Engineer: The target is the bacterial DNA-binding protein HU: MRKPELAAAIADRTGLSRDKAGEIITAFTDQILAAAARGEDVTLLGFGSFCVRQRAARNGRNPKTGEALQVPEGRTVAFRAGKGLKAALR

The starting minibinder is: SKEYRKVVKQAQNAAVQSLDVVKAYAKGEAPDEEMIRKIEKQIANLKKTLKKLKDYLKKNGKSEIVSFLIQLIKLFIMMLKQQKRKLENQ

Modelled complex:
Amino acid sequence: MRKPELAAAIADRTGLSRDKAGEIITAFTDQILAAAARGEDVTLLGFGSFCVRQRAARNGRNPKTGEALQVPEGRTVAFRAGKGLKAALR
Amino acid sequence: SKEYRKVVKQAQNAAVQSLDVVKAYAKGEAPDEEMIRKIEKQIANLKKTLKKLKDYLKKNGKSEIVSFLIQLIKLFIMMLKQQKRKLENQ
Repeated sequence: MRKPELAAAIADRTGLSRDKAGEIITAFTDQILAAAARGEDVTLLGFGSFCVRQRAARNGRNPKTGEALQVPEGRTVAFRAGKGLKAALR
Repeated sequence: SKEYRKVVKQAQNAAVQSLDVVKAYAKGEAPDEEMIRKIEKQIANLKKTLKKLKDYLKKNGKSEIVSFLIQLIKLFIMMLKQQKRKLENQ
């Protein structure tokens, strides 16, 4: 499912226009991006959380050459599924 | 039903108003204090709308559209609260 299809589904289930549904999706994803840039988690109760994690520096290898390389410390974003989302997989 | 159409329209309007507030925050054109007051006013409006939707389900039984609108209103409350926290923590 891509964004236009998701917007159509939201529009059908809310009675809002597809344009407004698309704008809602964009506003939501922009806010997740802004929160991640600040190091803040975004939690959707009953669904899951977008979490910022600190990643330690580590050693790795160039997959094409096999040469050792240093991967500097950084930050990553992980999604943690909540109970409601896990129950839907049954 | 006339009651159903009224509560659904109120929720749709509240969602569009919230989208406008989220966009105004993103543009950054208003002073922080004015933006905080606008956000607080919209959160209060959303909480009133949420109560009306929940009361509708209690009285009238299940509705997929009303249930989905409840989740959408909750999403906007979460988004606006995050925006308010950012403005207050500057």

Analyst: Nothing here comes from an assay; every structure and every effect on binding is a model's prediction.

Engineer: Characterise the effect of L69P/F76Y, both in the binder's third helix.

Analyst: Very unfavourable: predicted binding suffers badly. In the template, our best design so far, Leu69 rests on target Thr14 and Phe76 on target Ile24. The variant cannot be placed reliably. Proline may disrupt the helix, and tyrosine may push a hydroxyl into a greasy contact, but their effects cannot be separated. Neither is kept.

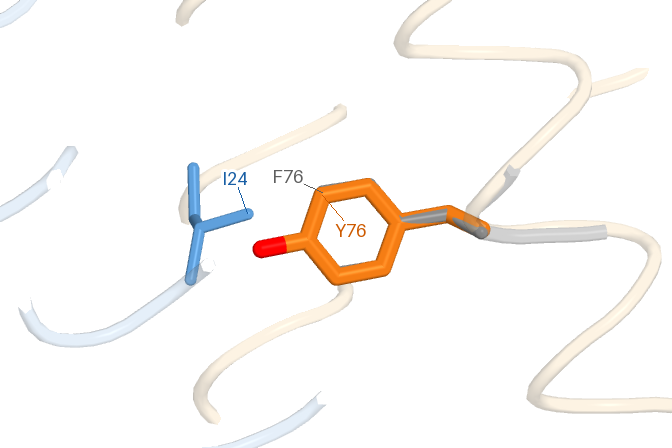
F76Y overlaid on the template's pose near target Ile24, with the old side chain gray, the new one orange and target residues blue. Each close-up shows one of several predicted models, with close polar atoms joined by dashes; the description keeps to bonds found in a majority of the models.

Engineer: Does L19Q, in the first helix, leave affinity intact?

Analyst: No, predicted affinity drops sharply. Binder Leu19 lies against target Glu23 and Ile24, and with glutamine no dependable complex emerges. A polar amide probably makes a poor cover for that isoleucine. Leucine stays.

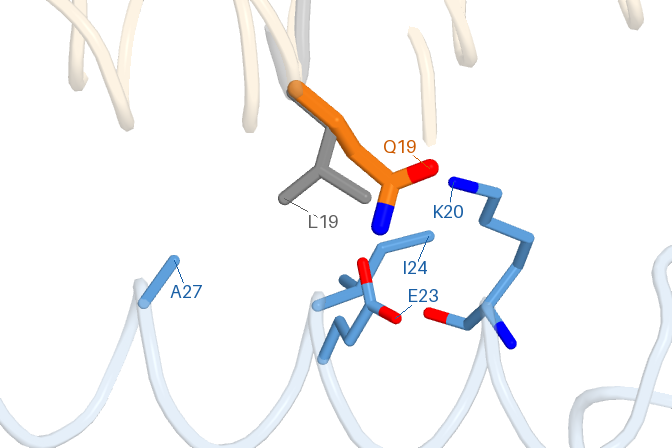
L19Q overlaid on the template's pose, with target Lys20, Glu23, Ile24 and Ala27.

Engineer: Say whether K23G, one turn along, hurts or helps.

Analyst: It hurts predicted binding severely. Binder Lys23 forms a salt bridge with target Glu23, though it also sits near the positive target Lys20. The glycine variant has no trustworthy placement, plausibly because it removes the bridge and loosens the helix. Lysine stays.

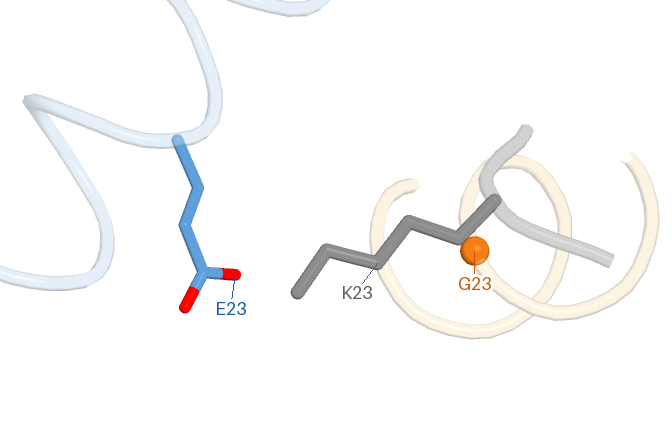
K23G beside target Glu23.

Engineer: Is it true that K86E, late in the third helix, would leave binding unaffected?

Analyst: No, binding is expected to rise. Binder Lys86 puts a positive charge against target Arg38. Glutamate keeps the contact and turns it into a salt bridge, which apparently outweighs having target Glu40 nearby. Elsewhere, binder Met78 gains contact with target Leu44, while binder Gln82 loses its hydrogen bond to target Gln31. K86E enters the template.

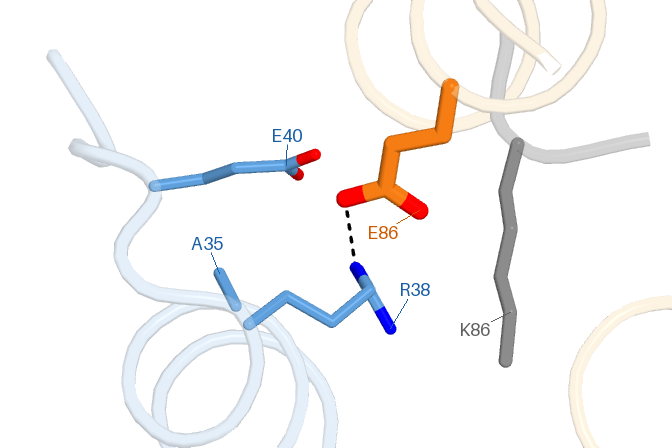
K86E with target Ala35, Arg38 and Glu40.

Engineer: Tell me whether I65D/M78V, both in the third helix, binds better or worse than the new template.

Analyst: Neither; modelled binding looks about equal. Binder Ile65 only grazes target Arg13 and Thr14, whereas aspartate forms a salt bridge with that arginine. The shorter Val78 gives up most of methionine's contact with target Leu44. A gain and a loss may cancel, but neither edit is isolated. The template stands.

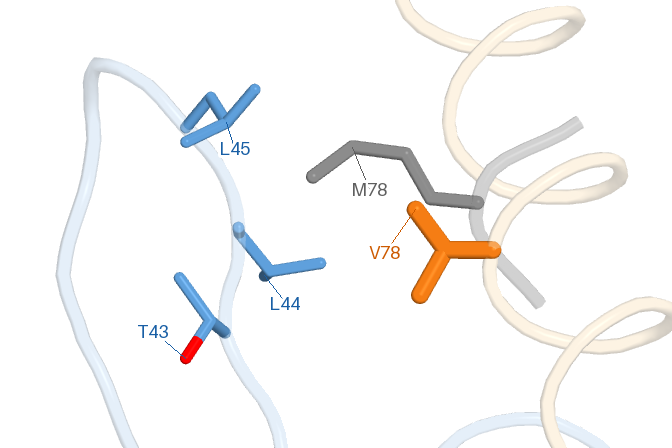
M78V with target Thr43, Leu44 and Leu45.

Engineer: Characterise the effect of M79N, also in the third helix.

Analyst: Strongly unfavourable: computed binding is far worse. Binder Met79 spreads across target Ala27, Phe28 and Gln31, and its backbone hydrogen-bonds to that glutamine. Asparagine yields no reliable bound arrangement, and is probably too short and polar for this largely nonpolar patch. Methionine stays.

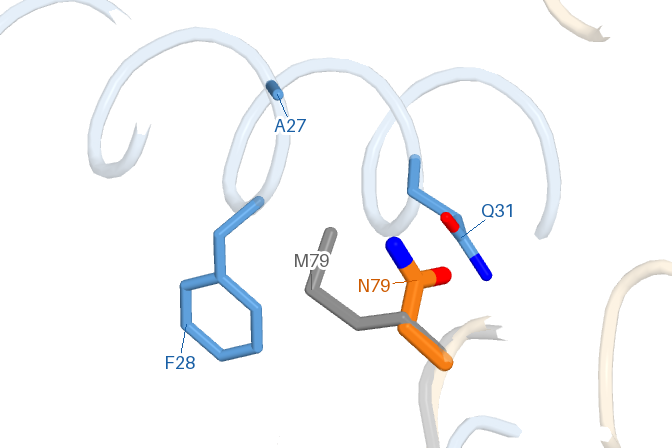
M79N overlaid on the template's pose, with target Ala27, Phe28 and Gln31.

Engineer: Does Q12W, in the first helix, leave affinity intact?

Analyst: No, predicted affinity falls steeply. Binder Gln12 hydrogen-bonds to the backbone of target Thr14 and Gly15 and leans on target Leu16. With tryptophan, the binder's position becomes uncertain. The bulky ring presumably cannot reproduce the amide's fit where the target's helix turns into a loop. The edit is dropped.

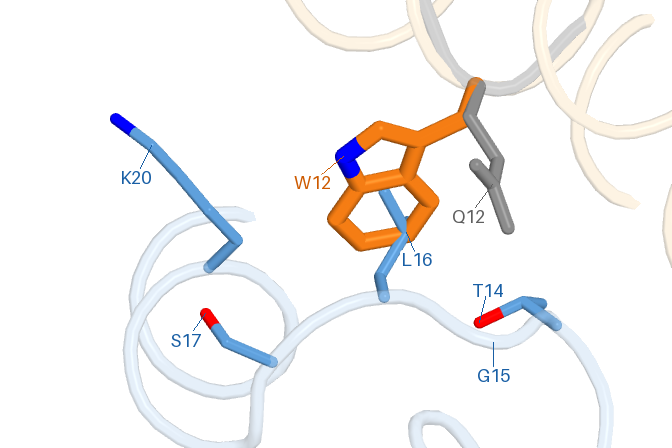
Q12W overlaid on the template's pose, with target Thr14, Gly15, Leu16, Ser17 and Lys20.

Engineer: Say whether M79I hurts or helps.

Analyst: It hurts in the prediction, though less than asparagine does. Binder Ile79 still touches target Gln31, but loses methionine's contacts with target Ala27 and Phe28, along with the backbone hydrogen bond. Being hydrophobic seems insufficient here; methionine's flexible reach probably matters too. The template is unchanged.

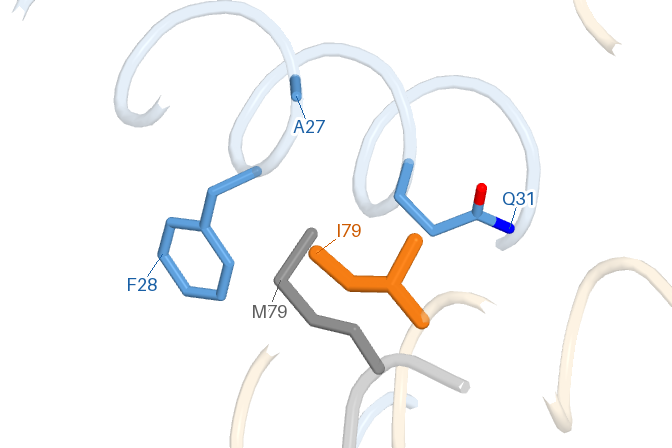
M79I with target Ala27, Phe28 and Gln31.

Engineer: Is it true that F68L, in the third helix, would leave binding unaffected?

Analyst: No, binding is expected to drop. The ring of binder Phe68 covers target Ile10, Arg13 and Thr14, while leucine reaches only the arginine. Binder Gln83 also stops packing against target Gln31. The smaller covered surface, with nothing gained in return, may account for the loss. Phenylalanine stays.

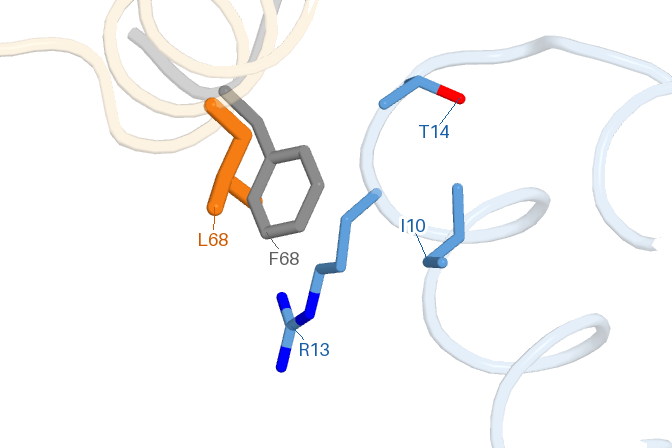
F68L with target Ile10, Arg13 and Thr14.

Engineer: Tell me whether F68R/L72V, a turn apart, binds better or worse than the template.

Analyst: Neither; predicted binding is about level. Of phenylalanine's partners, binder Arg68 keeps only target Arg13, a like charge, and Val72 retains little of leucine's contact with target Ile24. New contacts appear between binder Val16 and target Lys20, and between binder Ile65 and target Thr14. They may compensate, but the contacts do not really explain why this fares better than F68L. Neither edit is carried forward.

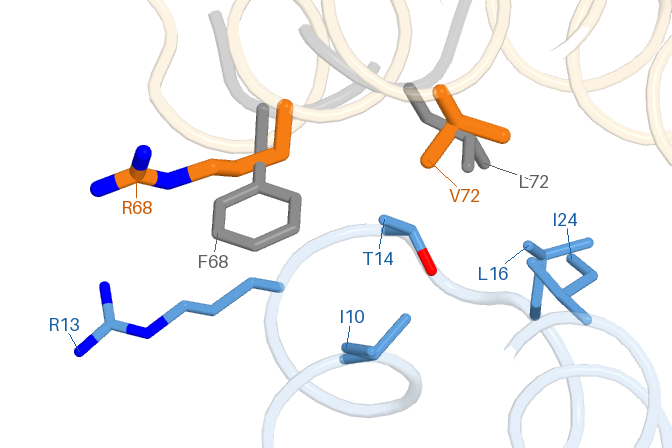
F68R/L72V with target Ile10, Arg13, Thr14, Leu16 and Ile24.

Engineer: Characterise the effect of I65R.

Analyst: Very favourable: predicted binding improves greatly. Where isoleucine hardly reaches the target, binder Arg65 hydrogen-bonds to the backbone of target Asp12 and Arg13 and lies against target Thr14. These residues end a helix, where exposed carbonyls probably suit a long, positive hydrogen-bond donor. The gain comes despite lost packing of binder Met78 against target Leu44 and binder Gln83 against target Gln31. I65R joins K86E in the template.

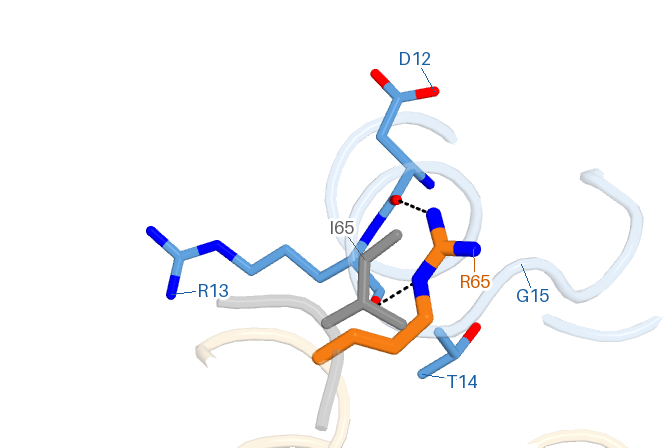
I65R with target Asp12, Arg13, Thr14 and Gly15.

Engineer: Does L19V leave affinity intact?

Analyst: No, computed affinity drops. Binder Val19 keeps leucine's contact with target Ile24 but no longer reaches target Glu23, and a new contact between binder Val16 and target Lys20 does not rescue it. Together with L19Q, this suggests the position needs both leucine's length and its nonpolar character. Leucine stays.

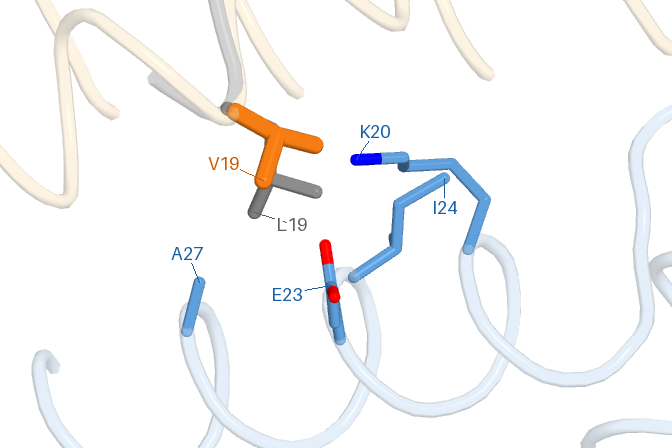
L19V with target Lys20, Glu23, Ile24 and Ala27.

Engineer: Say whether V22T/E86H, in the first and third helices, hurts or helps.

Analyst: It helps predicted binding. Binder residue 22 only brushes target Ala27 and Gln31, before and after. Binder His86 stays against target Arg38, giving up the salt bridge but also shedding the like charge near target Glu40. Binder Gln82 regains its hydrogen bond to target Gln31, and binder Gln83 its packing there. A mostly neutral ring may suit a spot between opposite charges, though neither edit can take the credit alone. Both enter the template.

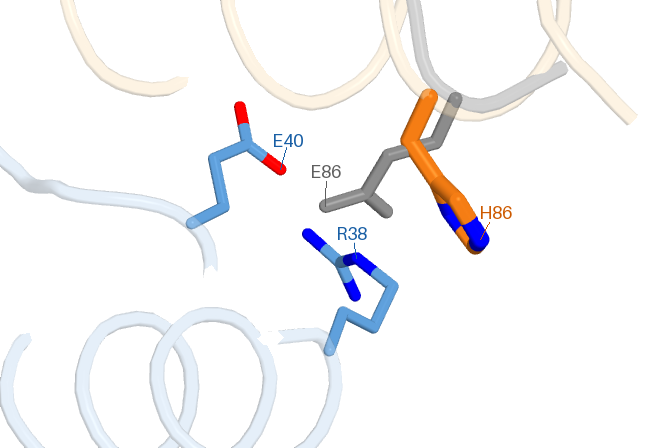
E86H with target Arg38 and Glu40.

Engineer: Is it true that L75H/H86R, both in the third helix, would leave binding unaffected?

Analyst: No, binding is expected to fall. Binder Leu75 sits against target Phe28; histidine keeps that contact and adds target Leu44, but brings polar atoms into a greasy patch. Binder Arg86 still touches target Arg38, now with a like charge. Either edit could be responsible, and neither is kept.

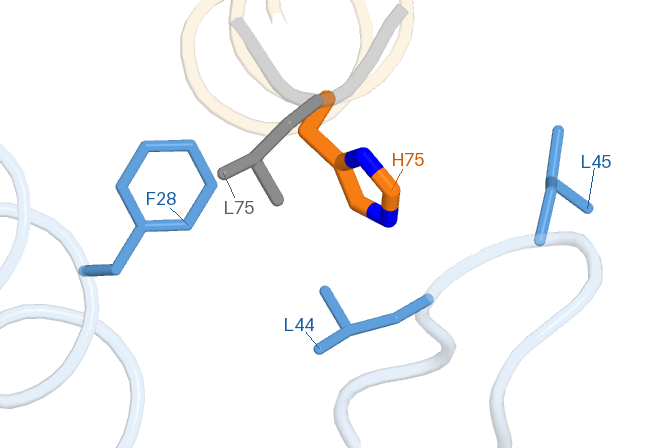
L75H with target Phe28, Leu44 and Leu45.

Engineer: Tell me whether L75F binds better or worse than the template.

Analyst: Worse, by prediction. Like histidine, binder Phe75 touches target Leu44 as well as Phe28, so the contacts alone do not explain the drop. Both rounds are consistent with a rigid ring fitting less comfortably than leucine, which stays.

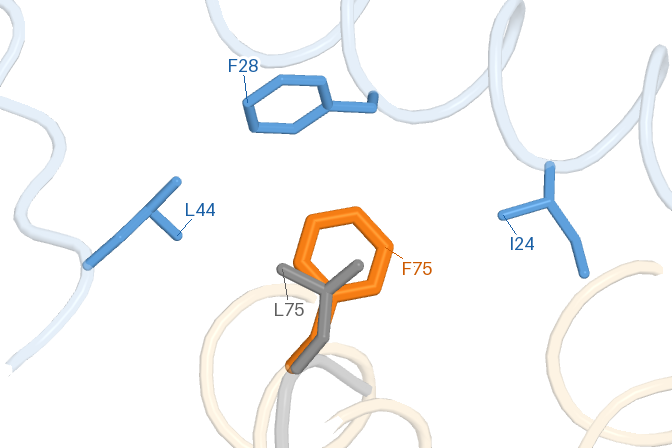
L75F with target Ile24, Phe28 and Leu44.

Engineer: Characterise the effect of M79S.

Analyst: Unfavourable: modelled binding suffers. Binder Ser79 still touches target Phe28, keeps the backbone hydrogen bond to target Gln31 and adds one from its side chain. However, methionine's packing against target Ala27 and Gln31 disappears, and binder Leu72 loses target Ile24. The extra bond apparently cannot replace that coverage. Methionine stays.

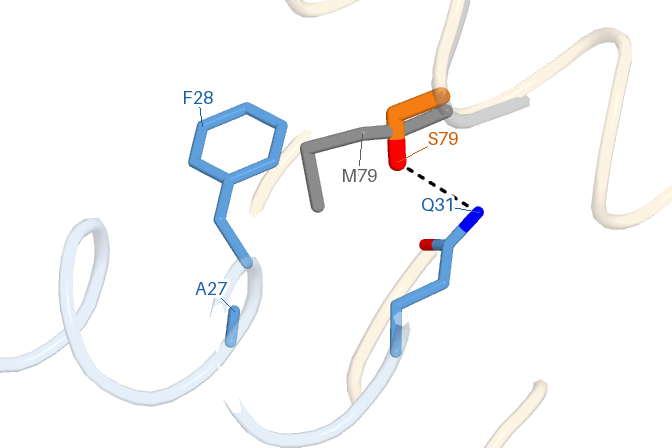
M79S with target Ala27, Phe28 and Gln31.

Engineer: Does T22I leave affinity intact?

Analyst: Yes, predicted affinity is essentially intact. Binder Thr22 skims target Ala27 and Gln31, and isoleucine skims only the alanine. Binder Val16 picks up target Lys20 without evident benefit. Position 22 looks peripheral, and the template keeps threonine.

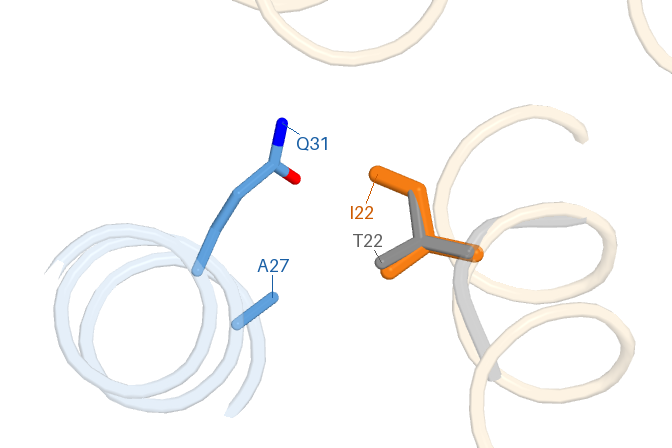
T22I with target Ala27 and Gln31.

Engineer: Which design ranks highest overall?

Analyst: The one carrying V22T/I65R/K86H relative to the start. It has a confidently modelled interface and far better predicted binding than the starting design: SKEYRKVVKQAQNAAVQSLDVTKAYAKGEAPDEEMIRKIEKQIANLKKTLKKLKDYLKKNGKSERVSFLIQLIKLFIMMLKQQKRHLENQ

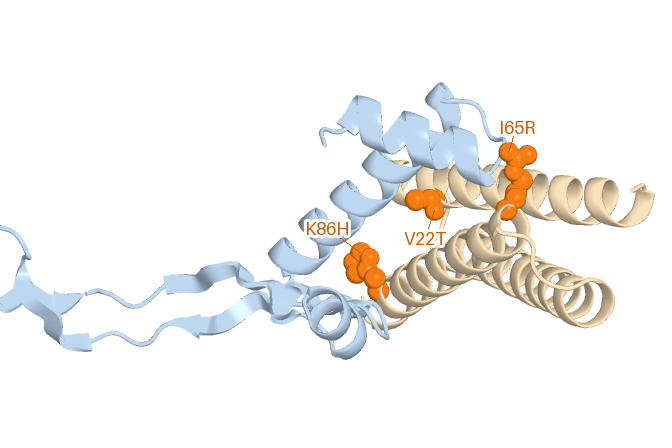
The whole final complex, with the target pale blue, the binder pale orange and side chains that differ from the start as orange spheres.

Engineer: What does this target want from a binder?

Analyst: The predictions favour a nonpolar centre built from the binder's first and third helices: leucine at 19 against target Ile24, leucine at 75 against target Phe28, and a long, flexible methionine at 79 across target Ala27, Phe28 and Gln31. Binder Phe68, Leu69, Leu72 and Phe76 extend that surface, although F68R/L72V is tolerated as a pair.

Around the centre, they favour hydrogen-bond donors for the target backbone from Asp12 to Thr14, supplied by binder Arg65 and Gln12. Binder Lys23 pairs with target Glu23, and binder Gln82 and Gln83 bond to target Gln31. Beside target Arg38, position 86 does well as glutamate, or as histidine in combination with V22T.

They argue against a positive charge at 86, shorter or polar side chains at 19 and 79, rings at 75, leucine at 68, tryptophan at 12, glycine at 23 and the pair L69P/F76Y.